Researcher: The target is the periplasmic divalent cation tolerance protein CutA from Cytophagales: MVLIYVSLQKDAQASDVAELLLKSRLANHINIIHNIECMVYENDQITRSSETILLIKTKALLYKQIEEKLLNLQLQPAPKIFSAPMTQIEADYHDYLLKDTIKV

The starting nanobody, numbered sequentially, is: QVQLVESGGGVVQAGGSLRLSCAASGSVPDDDMMAWYRQAPGNVRRLVAAIISEGNFRNYEDSVRGRFTISRDNAENTVSLQMNSLKPEDTAIYYCNVRDINAPPPGEPISWGQGTQVTVSS

Here is the predicted structure of the unmutated complex.
């Protein structure tokens, strides 16, 4: 199981992107975190911006299909994507996250 | 192979409207994205608008948001671009393309149309 972190610059697209992934059965549960403040050090300055995050909890083997689908949407700017392993998951939640996802 | 045929280009005065159409035929993927790109003289092709085959996802370039509307008829595999409040800066060759959003590796469209000229006079 992996937690996939997707950062979108355009908040308005988040629900449609999540719906696409859910309807594709690539995941059954996506959290959307709206209006996250992003602070970066760049060119000797601290800049601030807003981002929207999709948290996608699914099978590790589905990561590449999710990444490819997101990159194929041609979002501008391109989404920032990474995953982290879920090392421990409560058993009922684990079964819930796997339910109705694409079998691999 | 997928064949794409664009239509609806022309010459229009600033502030006017045009509607572009792109009809897809052949082996169109089940999960695809159809899009309009444009290329002004001396520039690269740039995304204008995109729409997926299923769901509500639409993507617009910032300069056209609120003026252009992309729509799709899945029964006829036809995508349209309604262009309102046209500006001289919108003058370009408009190209339709289609991508399989499930294909690895990501990158290249399956097919491009031949392009249709849009000219906006001041």
């Amino acid at each position: 199981m992996v937690l996939i972190y997707v950062s979108l610059q355009k908040d308005a697209q988040a629900s449609d992107v999540a719906e696409l992934l859910l309807k594709s059965r690539l995941a059954n549960h996506i959290n959307i975190i709206h209006n996250i403040e992003c602070m970066v050090y760049e060119n000797d300055q601290i800049t601030r911006s807003s981002e929207t995050i999709l948290l996608i909890k699914t099978k590790a083997l589905l990561y590449k299909q999710i990444e490819e689908k997101l990159l194929n949407l041609q979002l501008q700017p391109a989404p920032k994507i990474f995953s982290a392993p879920m090392t421990q998951i409560e058993a009922d939640y684990h079964d819930y996250l796997l339910k109705d996802t694409i079998k691999v | 192979q997928v064949q794409l045929v664009e239509s609806g280009g022309g010459v229009v005065q600033a502030g006017g409207s045009l509607r572009l159409s792109c009809a897809a035929s052949g082996s169109v993927p089940d999960d695809d994205m159809m899009a309009w790109y444009r290329q002004a003289p001396g520039n690269v092709r740039r995304l204008v608008a995109a729409i997926i085959s299923e769901g509500n996802f639409r993507n617009y370039e910032d300069s056209v948001r609120g003026r252009f509307t992309i729509s799709r008829d899945n029964a006829e595999n036809t995508v349209s671009l309604q262009m309102n409040s046209l500006k001289p800066e919108d003058t370009a060759i408009y190209y339709c393309n289609v991508r399989d959003i499930n294909a690895p590796p990501p990158g290249e469209p399956i097919s491009w149309g031949q392009g249709t000229q849009v000219t906006v006079s001041s």

Modeller: Every structure and effect on binding here is computed, not measured.

Researcher: Does Arg99Tyr, in the binder's CDR3, make a stronger binder, a weaker one, or no change?

Modeller: A weaker one, by prediction. Arg99 both lies against and hydrogen-bonds to target Gln74. Tyrosine loses that bond, which may be the cost, although binder Tyr37 forms one instead.

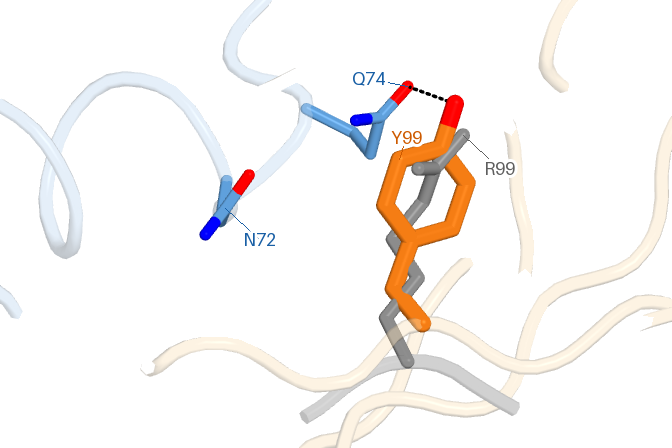
Arg99Tyr near target Asn72 and Gln74, with the old side chain gray, the new orange and target residues blue. In every panel, a dashed line is a polar contact in that particular model; some don't hold up in repeat predictions, and the text doesn't count them.

Researcher: Does Pro105Ala, also in CDR3, help or hurt?

Modeller: It helps predicted binding and enters the parent sequence. Proline only grazes target Glu68, whereas alanine settles against Glu68 and Leu71, suggesting a closer fit to that helix.

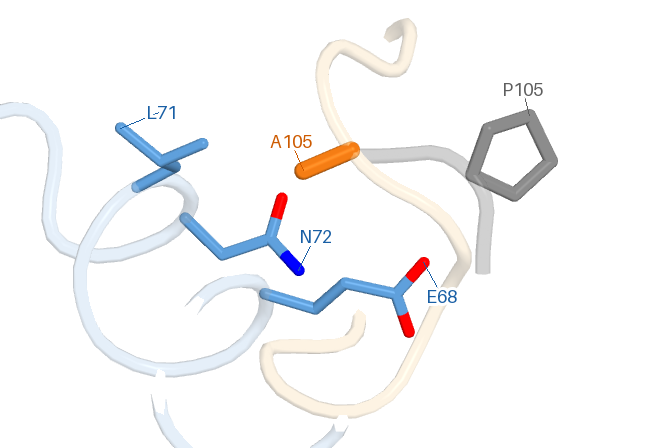
Pro105Ala near target Glu68, Leu71 and Asn72.

Researcher: Is Asn56Gly in CDR2, with the reversal Ala105Pro, affinity-enhancing, reducing or neutral?

Modeller: Affinity-reducing, as modelled. Glycine loses the hydrogen bond to target Glu19, while proline this time keeps contact with Glu68 and Leu71. Neither substitution is isolated.

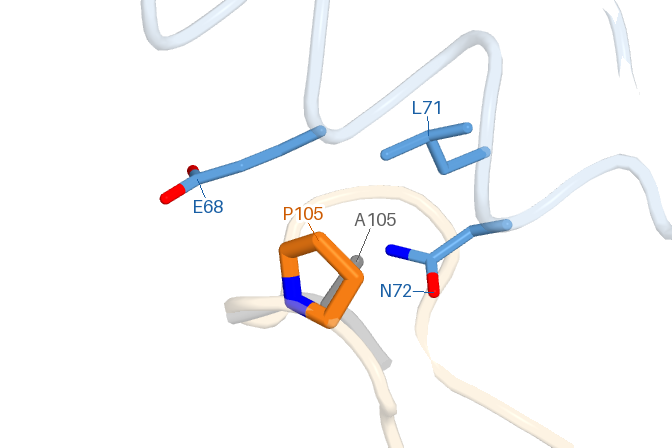
Ala105Pro near target Glu68, Leu71 and Asn72.

Researcher: Which way does binding move with Phe57Tyr in CDR2 plus Arg99Gly?

Modeller: Downward, in the prediction. Phe57 rests on target Asp16, Val17, Leu73 and Leu75. Tyrosine hydrogen-bonds to the Leu73 backbone but gives up Val17 and Leu75, while Gly99 leaves target Gln74. Either loss could matter.

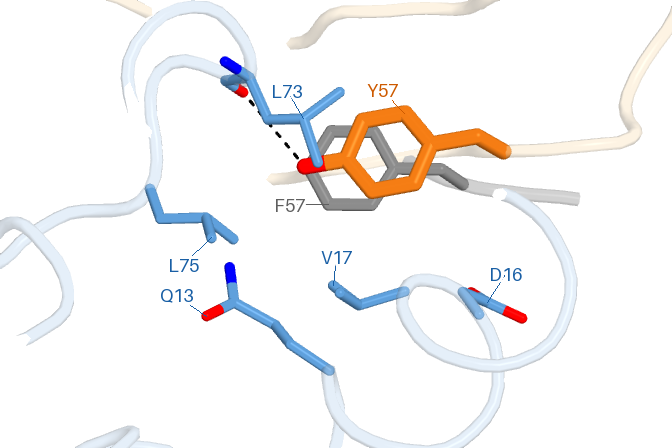
Phe57Tyr near target Gln13, Asp16, Val17, Leu73 and Leu75.

Researcher: Ala103Phe with Ala105Gly in CDR3: gain, loss or wash?

Modeller: A predicted loss. Phenylalanine adds nothing to position 103's backbone hydrogen bond with target Asn72. Glycine, lacking alanine's methyl, loses the packing against target Glu68 and Leu71, though binder Pro106 now reaches Leu71.

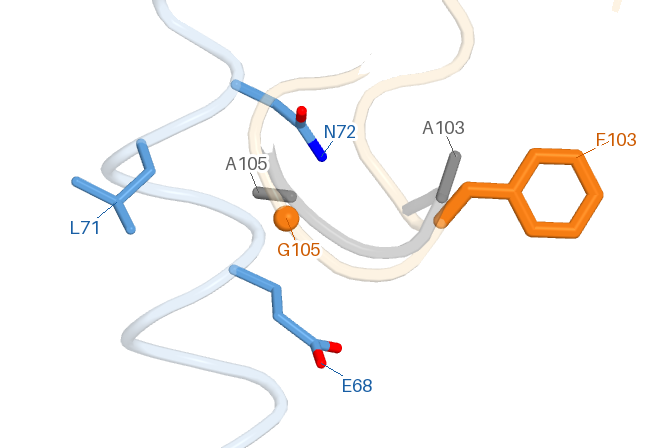
Ala105Gly and Ala103Phe near target Glu68, Leu71 and Asn72.

Researcher: Is the Phe57Gln mutant stronger, weaker or unchanged?

Modeller: Far weaker, by prediction. The complex cannot be placed reliably, so the new contacts are unknown. A flexible polar amide is presumably a poor replacement for a ring against target Val17, Leu73 and Leu75.

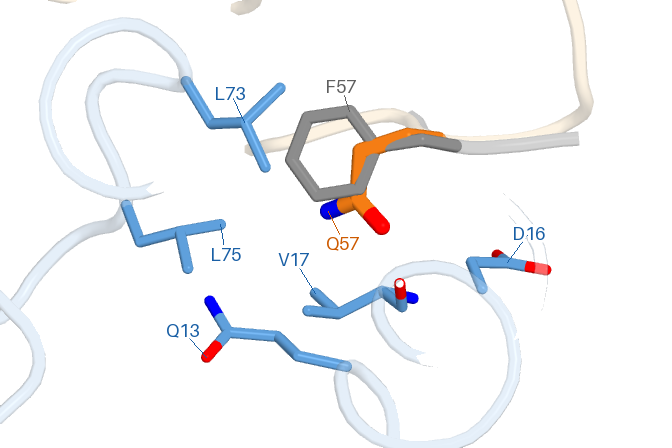
Phe57Gln with target Gln13, Asp16, Val17, Leu73 and Leu75.

Researcher: Do Asp31Leu in CDR1 and Arg99Leu together help or hurt?

Modeller: They hurt computed binding. Position 31 only brushes target Lys69 before and after, but loses its complementary charge. Leu99 shifts from target Gln74 to Asn72. CDR3 gains two backbone hydrogen bonds, so the contacts don't readily explain the decline.

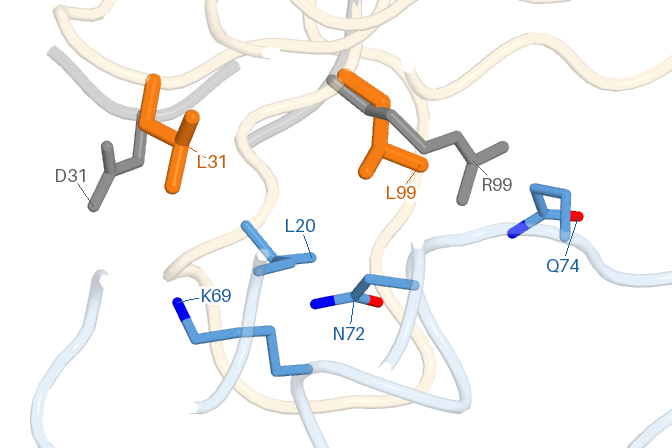
Arg99Leu and Asp31Leu near target Leu20, Lys69, Asn72 and Gln74.

Researcher: How would you categorise Pro29Lys in CDR1 with Glu54Leu in CDR2?

Modeller: Affinity-enhancing in the model, and both join the parent sequence. Glu54 has no lasting contact, whereas leucine lies against target Leu20, Lys23 and Ser24. Position 29 stays off the target, so nonpolar packing by Leu54 is a plausible reason, though the pair doesn't isolate it.

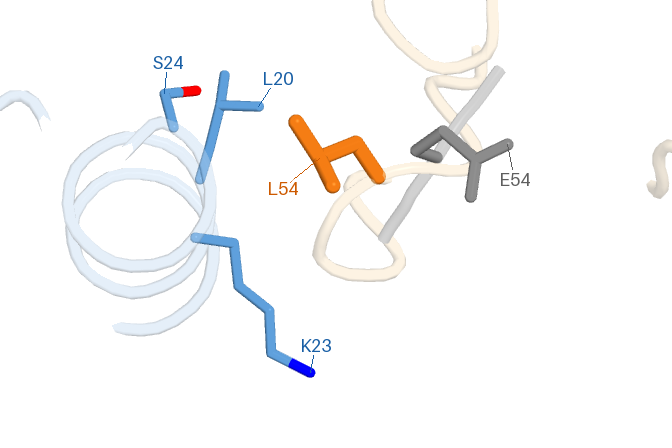
Glu54Leu near target Leu20, Lys23 and Ser24.

Researcher: Where does binding go with Phe57Tyr plus Ala105Asn?

Modeller: Downward, as computed. Tyrosine again bonds to the backbone of target Leu73 and loses Val17. Asn105 keeps target Leu71 but drops the backbone hydrogen bond that alanine now makes to Glu68. Both may contribute.

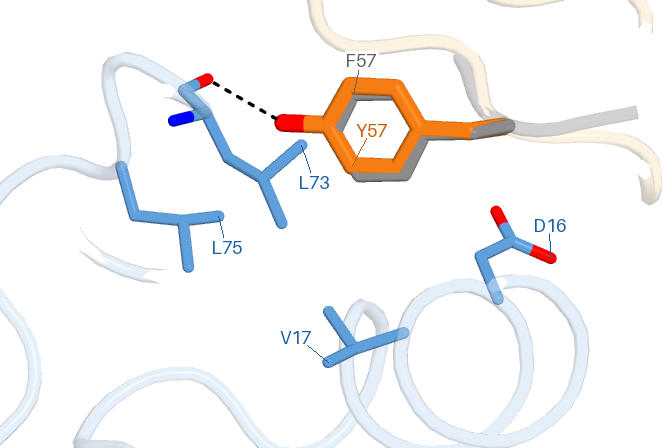
Phe57Tyr near target Asp16, Val17, Leu73 and Leu75.

Researcher: Asp100Phe with Ile101Arg in CDR3: gain, loss or wash?

Modeller: A large predicted loss. Ile101 nestles against target Lys69, Asn72 and Leu73, with a backbone hydrogen bond to Asn72. Arginine forfeits these and brings positive charge near Lys69, which loses its links to binder Asp31 and Asn102. Repulsion may contribute. Phe100 loses aspartate's faint contact with target Asn72.

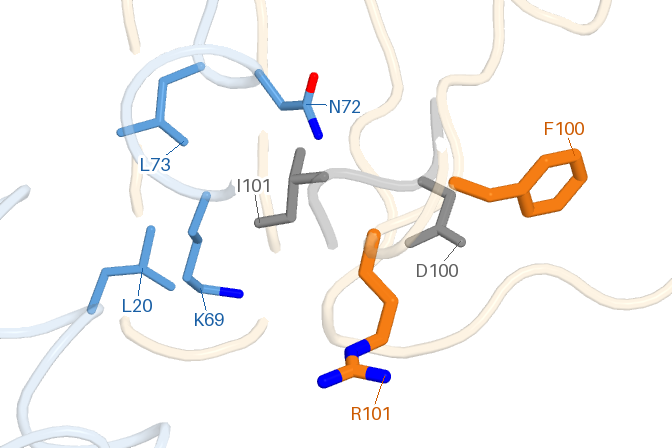
Ile101Arg and Asp100Phe near target Leu20, Lys69, Asn72 and Leu73.

Researcher: Is Phe57Gly with Pro104Phe in CDR3 stronger, weaker or unchanged?

Modeller: Far weaker, the prediction says, with no dependable arrangement to inspect. Pro104 only skims target Glu68 and Asn72, so removing the well-packed Phe57 ring is a natural suspect, but the new bulk at 104 could matter too.

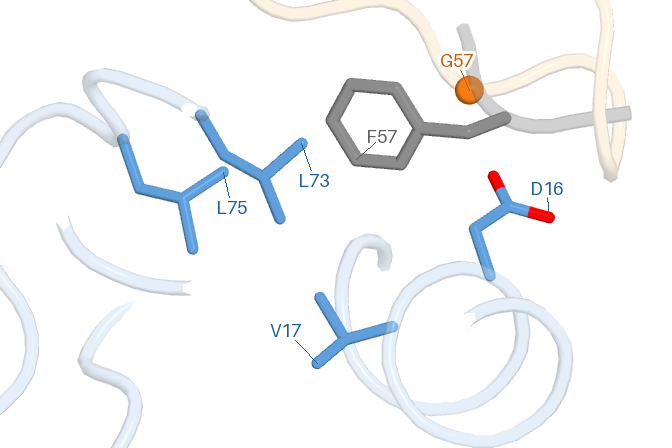
Phe57Gly with target Asp16, Val17, Leu73 and Leu75.

Researcher: Does Phe57Gly help or hurt alongside Gly55Ser in CDR2?

Modeller: The pair hurts predicted binding, though less severely. Gly57 retains only a trace of contact with target Asp16. Serine turns a marginal position into one resting on target Glu19 and Leu20, apparently too little to replace the ring.

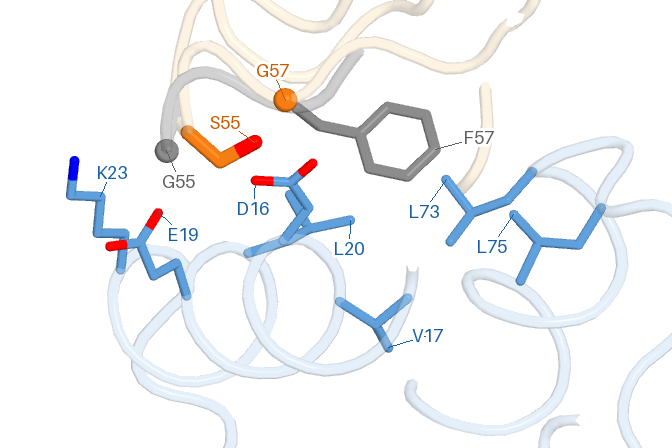
Phe57Gly and Gly55Ser near target Asp16, Val17, Glu19, Leu20, Lys23, Leu73 and Leu75.

Researcher: What is the affinity category for Asn56Thr with Ile101Arg?

Modeller: Strongly affinity-reducing, as modelled. Threonine gains hydrogen bonds to target Asp16 and Glu19, but arginine again loses isoleucine's packing and backbone bond, and other CDR3 contacts fall away. Both Arg101 mutants suggest that a long cation fits poorly here.

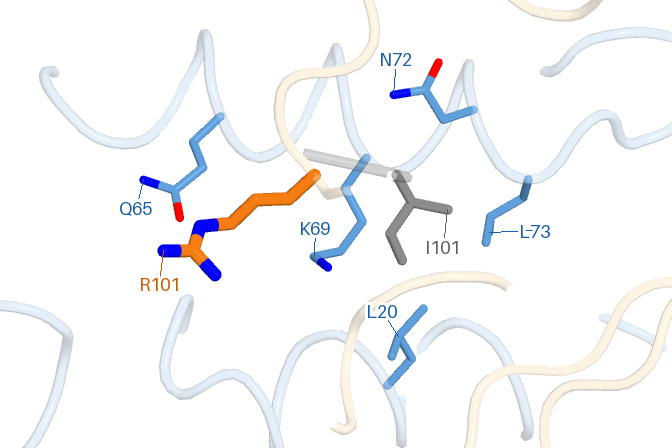
Ile101Arg near target Leu20, Gln65, Lys69, Asn72 and Leu73.

Researcher: Which way does Ala105Pro alone move binding?

Modeller: Predicted binding stays about flat, and the parent sequence keeps alanine. Proline lacks the backbone hydrogen bond to target Glu68 but still meets Glu68 and Leu71. Alanine's earlier advantage seems to depend on the surrounding sequence.

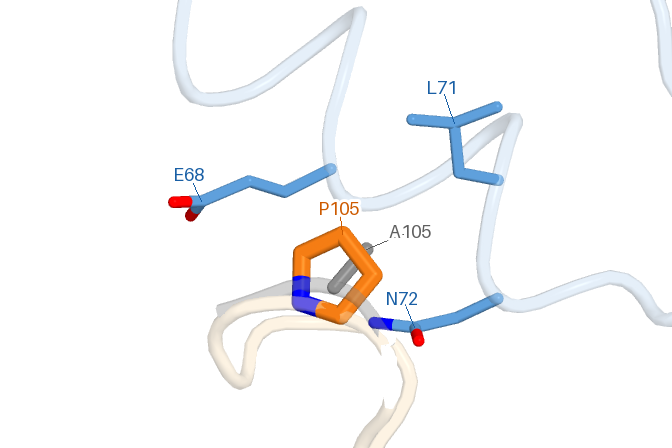
Ala105Pro near target Glu68, Leu71 and Asn72.

Researcher: Gly55Gln with Ile101Val: gain, loss or wash?

Modeller: A computed wash, so neither is kept. Glutamine gains contact with target Leu20 and Lys23, while binder Leu54 loses Lys23 and Ser24. Valine preserves isoleucine's contacts except target Leu73. The changes may cancel.

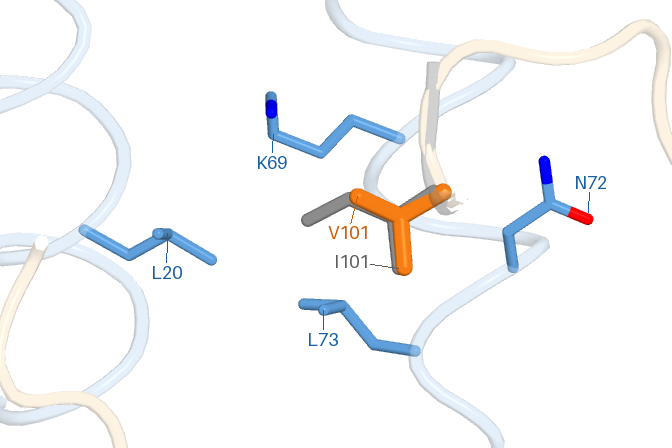
Ile101Val near target Leu20, Lys69, Asn72 and Leu73.

Researcher: Is Ile101Thr with Pro106Ser in CDR3 stronger, weaker or unchanged?

Modeller: Stronger, by prediction, and both are kept. Threonine, branched like isoleucine, retains the packing and backbone bond with target Asn72 and adds a hydrogen bond to Lys69. Ser106 loses proline's light touch on Asn72, and binder Arg99 moves from target Gln74 to bond with Asn72. Threonine's hydroxyl may suit the lysine, but serine could also help by relaxing the loop.

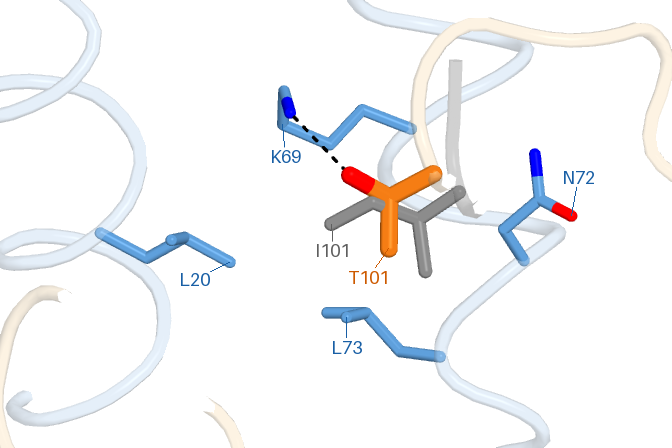
Ile101Thr near target Leu20, Lys69, Asn72 and Leu73.

Researcher: Which design is best overall?

Modeller: The one carrying Pro29Lys, Glu54Leu, Ile101Thr, Pro105Ala and Pro106Ser. Its interface is confidently modelled, and it is predicted to bind far better than the start: QVQLVESGGGVVQAGGSLRLSCAASGSVKDDDMMAWYRQAPGNVRRLVAAIISLGNFRNYEDSVRGRFTISRDNAENTVSLQMNSLKPEDTAIYYCNVRDTNAPASGEPISWGQGTQVTVSS

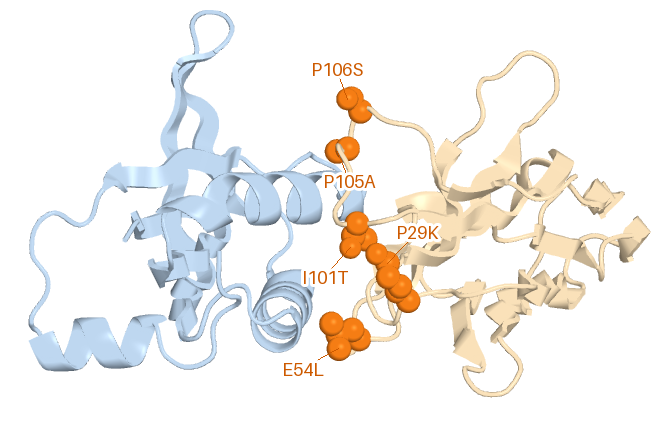
The final complex, target pale blue and binder pale orange, with side chains that differ from the start as orange spheres.

Researcher: What does this target want from a binder?

Modeller: In CDR2, the predictions favor nonpolar packing: phenylalanine at 57 against target Val17, Leu73 and Leu75, and probably leucine at 54 against target Leu20, Lys23 and Ser24.

In CDR3, they favor arginine at 99, able to hydrogen-bond to target Gln74 or Asn72, and a compact, uncharged, branched residue at 101 beside Lys69 and Asn72. At 105, alanine suits target Glu68 and Leu71, though proline can match it in one background. Polar links complete the modelled interface: binder Asp31 and Asn102 to target Lys69, binder Asn56 to Glu19, binder Asn59 to Gln13, and binder Asp62 to Lys10.

The predictions argue against glutamine at 57 and tyrosine at 99. From paired substitutions only, they also disfavor glycine or tyrosine at 57 and arginine at 101. Extra hydrogen bonds repeatedly fail to rescue mutants that lose the main packing at those two positions.